Edits to a minibinder against an AlpA family regulator

Target, an AlpA family transcriptional regulator from Rhodobacterales: MQQMIPLPALLKPEQAAEYLGCSPQKLERDRWCEKKIPYVKMGRHVRYRATDLIAYVNESLVTGD

Starting binder, 86 residues: GPEDAAEARYEKAERILEIRFALRRILREGLGLSAADINAFLDSTKGGRRDAYMRLADRLPPSQRPEARRLAEEMHRIKEELRAAQ

Folding the sequences together gives this model.
């Protein structure tokens, strides 16, 4: 039986990239350049909030970006 | 009300993310591809990402193919619903 895996509340960049369907390198460039997706720094570690990924997808489709 | 509409859009966006993760997992495991392999295929495929995911799904063993195709179609449908809401 196939089951959907719910989004974790906090995601490592590699996890976020898989949900978004992009490369971790694209997310890294975003953090330095366009800053379209908010992230959290916990020391040297980057994390993404599920709520921010969801908002990004919603906004991207609405604006046509 | 307005809160219900906003919640519905949020749930659709969340659903897209969940479907994409599940679909990509099926494709990686079923085709023996890395995430990078899938990304490269998507980037090189003319006709857009829906077509690319459908073409990858069609390469799966027959037992996995219907589920992957269904997920790809569902993701596309939900994306269109979100676009139409504006």
């Amino acid at each position: 039986m196939q089951q959907m895996i719910p989004l974790p509340a906090l995601l490592k960049p590699e996890q976020a990239a898989e949900y978004l369907g992009c490369s971790p390198q694209k997310l890294e460039r975003d953090r330095w350049c366009e800053k379209k997706i908010p992230y959290v720094k916990m020391g040297r570690h980057v994390r993404y909030r599920a709520t921010d990924l969801i908002a990004y997808v919603n906004e991207s489709l609405v604006t046509g970006d | 009300g307005p809160e219900d509409a906003a919640e519905a859009r949020y749930e659709k966006a969340e659903r897209i993310l969940e479907i994409r993760f599940a679909l990509r997992r099926i494709l990686r495991e079923g085709l023996g591809l890395s995430a990078a392999d899938i990304n490269a295929f998507l980037d090189s495929t003319k006709g857009g990402r829906r077509d690319a995911y459908m073409r990858l799904a069609d390469r799966l063993p027959p037992s996995q193919r219907p589920e992957a195709r269904r997920l790809a179609e569902e993701m596309h449908r939900i994306k269109e619903e979100l676009r139409a809401a504006q």

The binder lays helix 1 across a largely hydrophobic site formed by the target's N-terminal loop (M4, I5, L7) and helical residues Y19, L20, L53, I54 and V57. Binder arginines pair with target E18, and binder helix 4 meets target L61. All structures and binding effects here are computed estimates, still awaiting experimental confirmation.

Each mutant is built on and compared with the incumbent, the best design so far, and its edits carry forward only if it takes over. Residues are the binder's unless marked as the target's.

1. Let's talk about R15D/Q86Y. Predicted binding is essentially unchanged. R15 only grazes target M4, and D15 loses that touch. Y86 rests against target V62 and hydrogen-bonds to the target N58 backbone, more than Q86 manages, but with no net benefit. The starting design remains the incumbent.

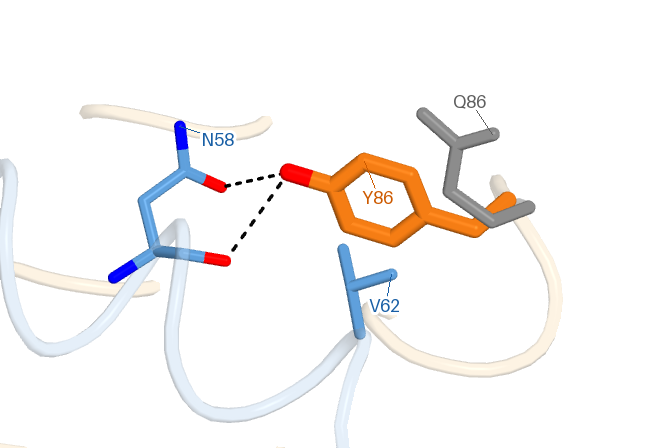
Q86Y beside target N58 and V62, with the old side chain gray, the new one orange and target residues blue. The close-ups each come from a single predicted structure, whose polar contacts are dashed; the description keeps to bonds found in a majority of the models.

2. A22N/I26R seems to enhance predicted affinity, and this mutant becomes the incumbent. A22 touches only target M4, while N22 also reaches target I5 and hydrogen-bonds to its backbone. R26 bonds to the target Q2 backbone, where I26 had no lasting contact. Binder E18 and R25 gain backbone bonds to target L7 and Q3, respectively. The loop's exposed backbone apparently welcomes polar partners, though the two edits cannot be credited separately.

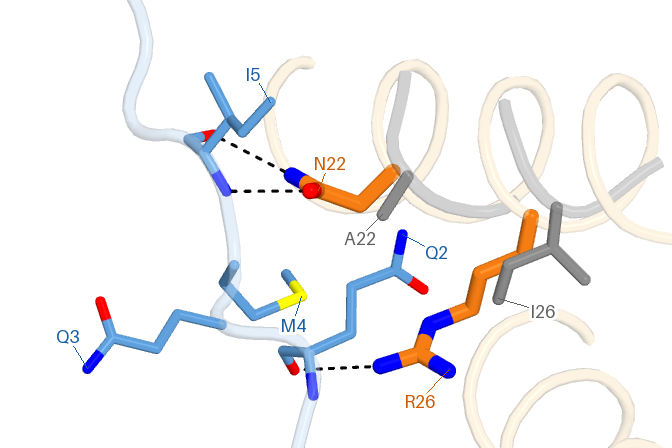
A22N/I26R with target Q2, Q3, M4 and I5.

3. Modeling suggests that, with L17I/F21L, the binder loses much of its affinity. In the incumbent, L17 nestles among target L7, Y19, L20, L53, I54 and V57, and F21 lies against target I5, E18 and Y19. The mutant cannot be placed reliably. Moving a branch point and removing an aromatic ring together probably spoils the hydrophobic fit.

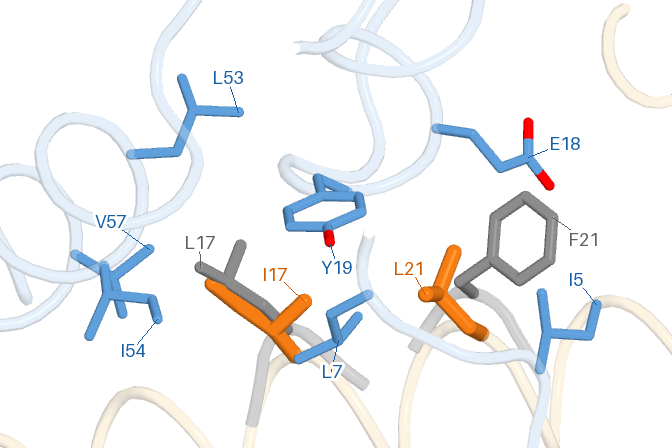
L17I/F21L with target I5, L7, E18, Y19, L53, I54 and V57.

4. After R28H/L82I, the binder is predicted to bind far more loosely. I82 keeps the leucine's contact with target L61, but the shorter, mostly neutral H28 gives up the salt bridge to target E18. R24 also stops leaning on that glutamate, and R49 loses its bond to the target G21 backbone. The missing charge pair is a plausible cause.

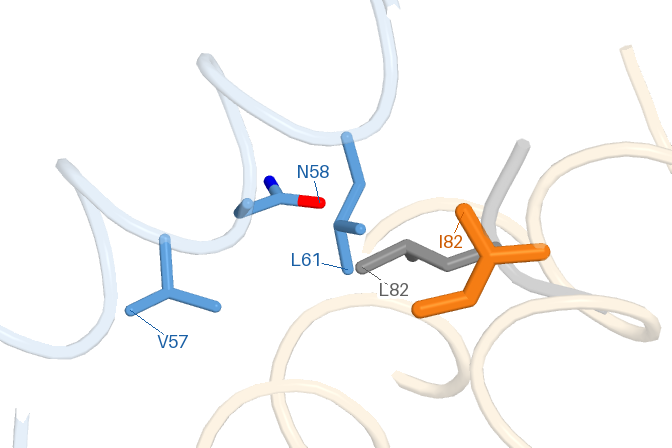
L82I with target V57, N58 and L61.

5. Once Y10E/F21R is in the sequence, affinity is expected to be much lower. Y10 had covered target I54, and F21 the patch around target I5 and Y19. No dependable pose emerges, perhaps because both edits put charge against nonpolar surface.

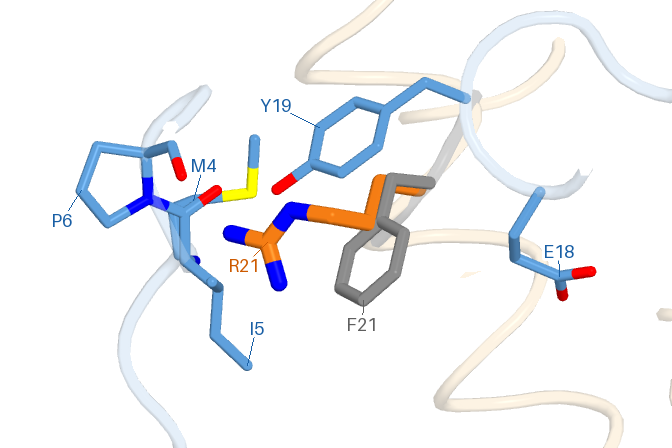
F21R, laid onto the earlier design's pose, with target M4, I5, P6, E18 and Y19.

6. Let's talk about R9K/R83K. It makes no clear difference to modeled binding. Like the arginines, K9 skims target N58 and K83 lies against target L61, while L82 and Q86 pick up contacts with target N58. Lysine keeps the charge and a long aliphatic stem, which may suffice here.

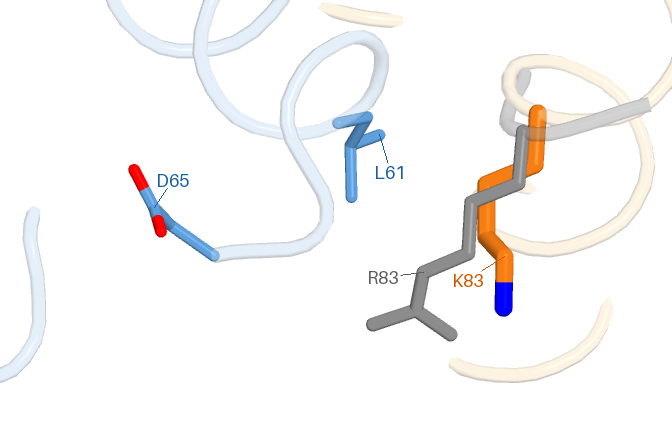
R83K with target L61 and D65.

7. E29D/R83N seems to diminish predicted affinity sharply. D29 loses a faint contact with target Q2, and N83 only brushes target L61 and V62. Given the tolerance of lysine, position 83 may need a long side chain to cover target L61, although these small contact changes hardly explain so large a drop.

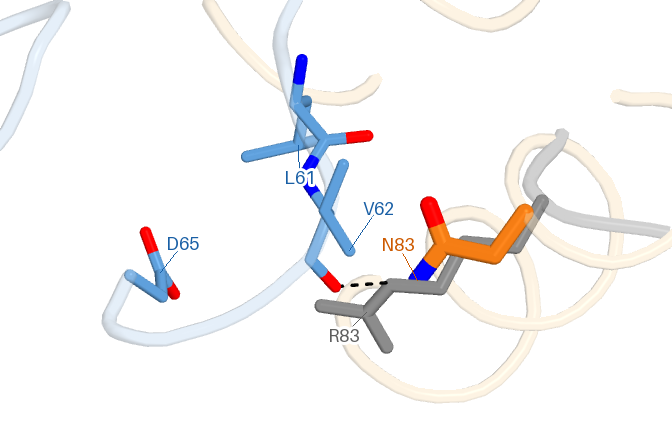
R83N with target L61, V62 and D65.

8. Modeling suggests that, with R9S/Y53W, the binder loses affinity. S9 turns a faint touch on target N58 into a hydrogen bond. W53, unlike the tyrosine, reaches target D65 and bonds to its backbone, and R20 gains contacts too. However, I16 leaves target V57, L17 leaves target L7 and binder E18 leaves target P6. Gains at the rim apparently fail to repay a looser center.

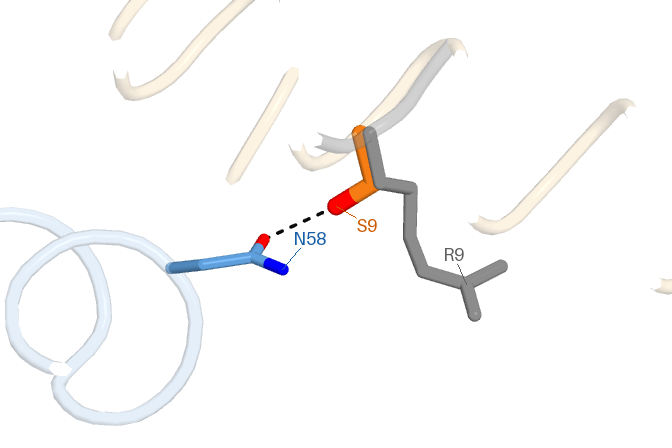
R9S with target N58.

9. After A13V/I38F, the binder is expected to bind much more weakly. V13 meets target I54, V57 and N58 just as alanine does, and position 38 stays off the interface. R9 and R20 gain contacts, but I16 loses target V57 and L17 loses target L20. Valine may wedge helix 1 away, or F38 may disturb the binder's own fold.

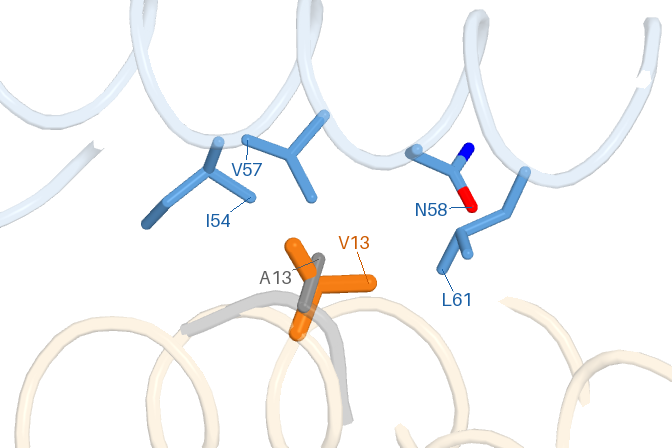
A13V with target I54, V57, N58 and L61.

10. Once L71F/L82I is in the sequence, predicted affinity stays about level. F71 and I82 preserve the leucines' contacts with target M4 and L61, respectively. Tolerance of I82 here points toward R28H as the main problem in mutant 4.

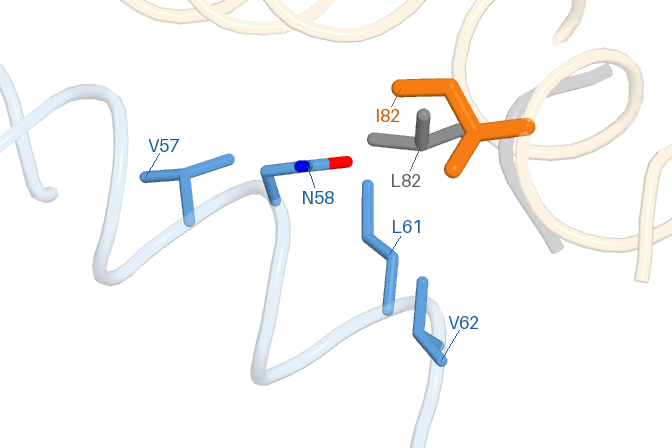
L82I with target V57, N58, L61 and V62.

11. Let's talk about R25S/K79R. It hurts predicted binding. R25 bonds to the target Q3 backbone and lies along target I5. The short S25 does neither, and R26 also loses its bond to target Q2. R79 gains contact with target L61, and R9 with target N58, but these apparently cannot replace the hold on the loop.

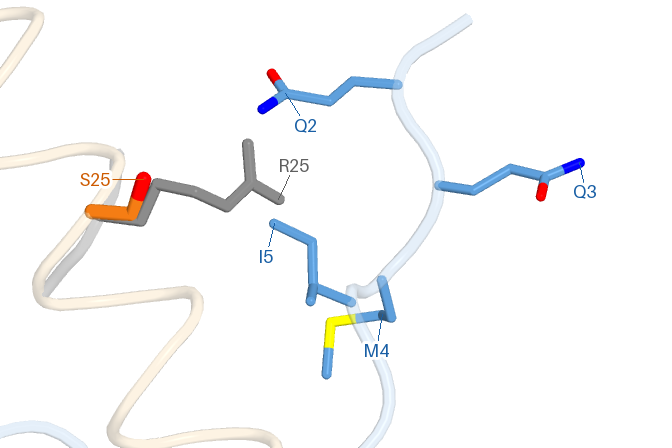
R25S with target Q2, Q3, M4 and I5.

12. E18A/Q86R seems to leave modeled affinity intact. Binder E18 touches target P6 and L7 and bonds to the L7 backbone, whereas A18 only skims target M4 and Y19. L71 also loses target M4, while R86 newly reaches target L61. Either the binder's glutamate is dispensable or R86 compensates.

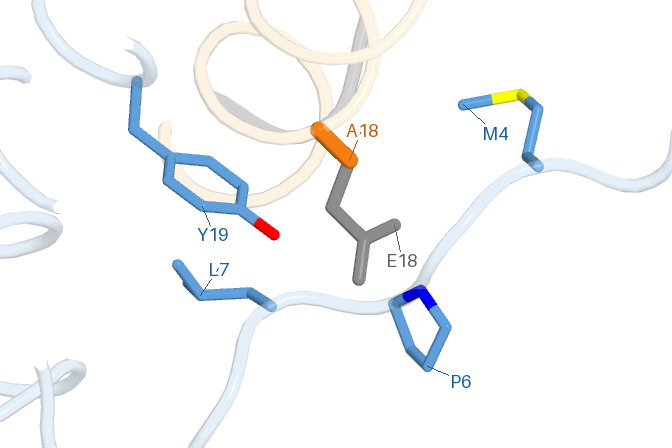
Binder E18A with target M4, P6, L7 and Y19.

13. Modeling suggests that, with Y10T/E18T, the binder gains affinity, making this the new incumbent. T10 keeps only a trace of the tyrosine's contact with target I54. T18 sits lightly against target M4 through L7 and Y19, without the glutamate's backbone bond. R26 loses its bond to the target Q2 backbone but bonds to that residue's side chain. The contacts do not explain the gain.

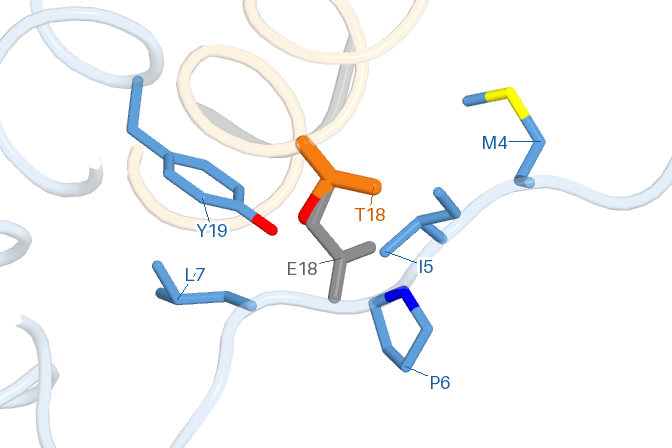
Binder E18T with target M4, I5, P6, L7 and Y19.

14. After F21W/L82V, the binder is predicted to bind more loosely. W21 retains target I5, E18 and Y19, and V82 retains target L61. R28 gains contact with target E18, but L17 slips off target L7, N22 stops nestling against target I5, and R20 loses its bond to the target L20 backbone. The larger ring may displace its neighbors, though V82 could contribute.

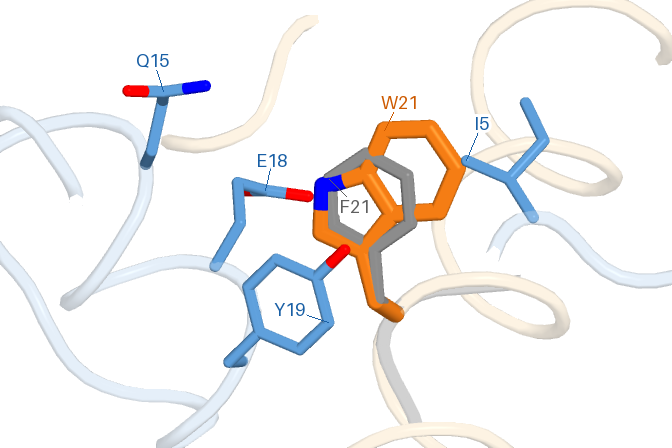
F21W with target I5, Q15, E18 and Y19.

15. Once T18A/F21R is in the sequence, affinity is predicted to fall steeply. No reliable pose remains. T18 had only light contacts, and alanine is tolerated there in mutant 12, so suspicion falls on replacing the F21 ring with a charge, as in mutant 5.

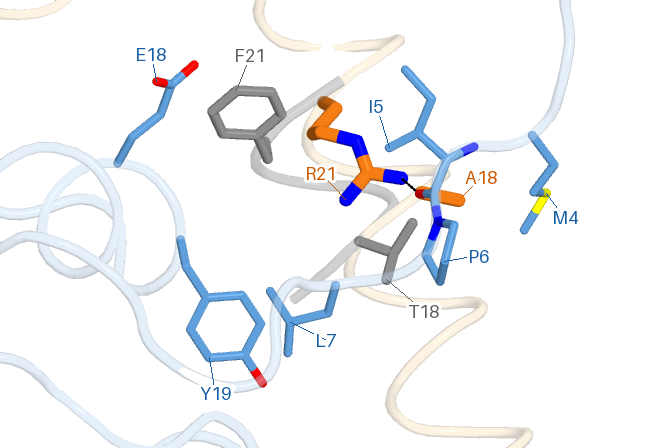
T18A/F21R with target M4, I5, P6, L7, E18 and Y19.

16. Let's talk about L17I/N22L. It hurts predicted binding badly. Of the leucine's partners, I17 keeps only target Y19 and L53, suggesting that a β-branched side chain fits this pocket poorly. L22 touches target I5 but cannot bond to its backbone, and loses target M4. R25, R26 and L71 also lose contacts with the target's N-terminal loop.

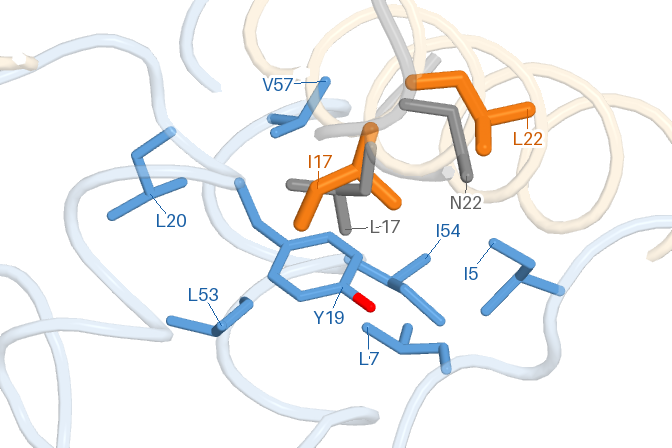
L17I/N22L with target I5, L7, Y19, L20, L53, I54 and V57.

17. I16K/L71I seems to diminish computed affinity greatly. I16 had rested on target V57 and L71 on target M4, but the mutant's placement is uncertain. A charge beside the hydrophobic center is a likely liability, although I71 cannot be cleared.

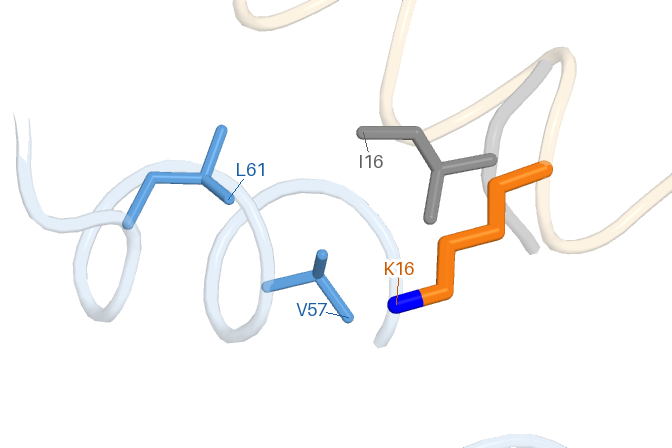
I16K with target V57 and L61.

18. Modeling suggests that, with E14F/N22L, the binder loses a great deal of affinity. F14 adds target L7 to the glutamate's contact with target I54, but L17 loses target L7 and L20, as though crowded out. L22 again lacks target M4 and the bond to target I5, and R26 lets go of target Q2.

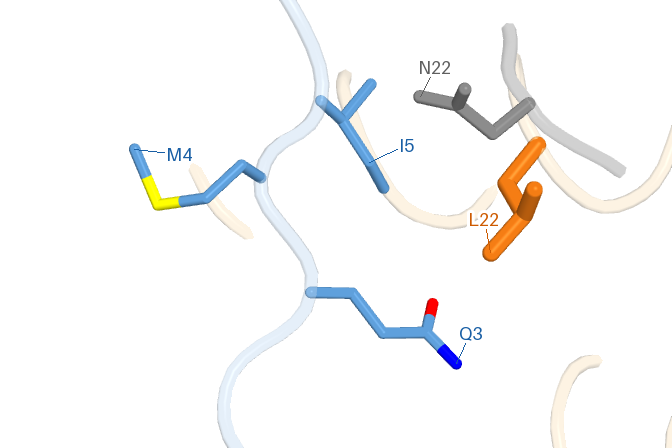
N22L with target Q3, M4 and I5.

19. After N22L/L82F, the binder is expected to bind less tightly. F82 spreads from target L61 onto V62, and I16 gains target L61. However, L22 once more forfeits the backbone bond and target M4, while L17, R26 and L71 lose target L7, Q2 and M4, respectively. Every N22L mutant declines, which implicates the lost asparagine without isolating it.

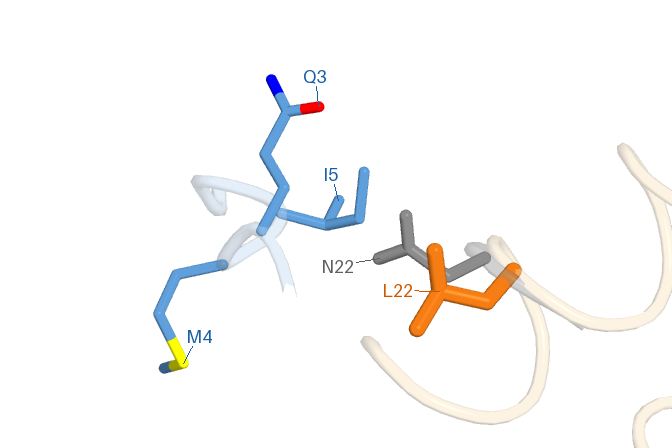
N22L with target Q3, M4 and I5.

The best design is mutant 13, carrying Y10T/E18T/A22N/I26R, with a confidently modeled interface and better predicted binding than the start: GPEDAAEARTEKAERILTIRFNLRRRLREGLGLSAADINAFLDSTKGGRRDAYMRLADRLPPSQRPEARRLAEEMHRIKEELRAAQ

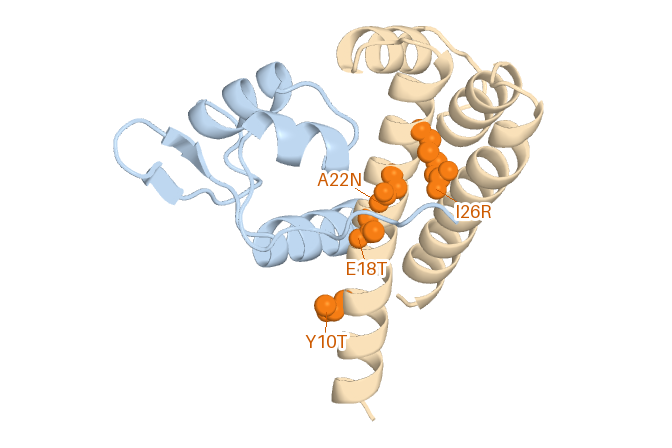
The final complex, target pale blue and binder pale orange, with side chains that differ from the start as orange spheres.

The predictions favor a closely fitted hydrophobic center on helix 1: leucine at 17 in the pocket between the target's helices, phenylalanine at 21 against target I5 and Y19, and A13 and I16 over target V57. Around it they favor polar side chains: N22, R25 and R26 along the target's N-terminal loop, R24 and R28 paired with target E18, and R20 and R49 bonding to backbone at target Y19 through G21.

Threonines at 10 and 18 are favored together, for unclear reasons. Helix 4 looks more forgiving, accepting leucine or isoleucine at 82 and arginine or lysine at 83 against target L61. With the caution that every edit was tested in a pair, the models argue against charge at 16 or 21, reshaping 17 or 21, extra bulk at 13 or 14, leucine at 22, and replacing the arginines at 25, 28 or 83 with short side chains.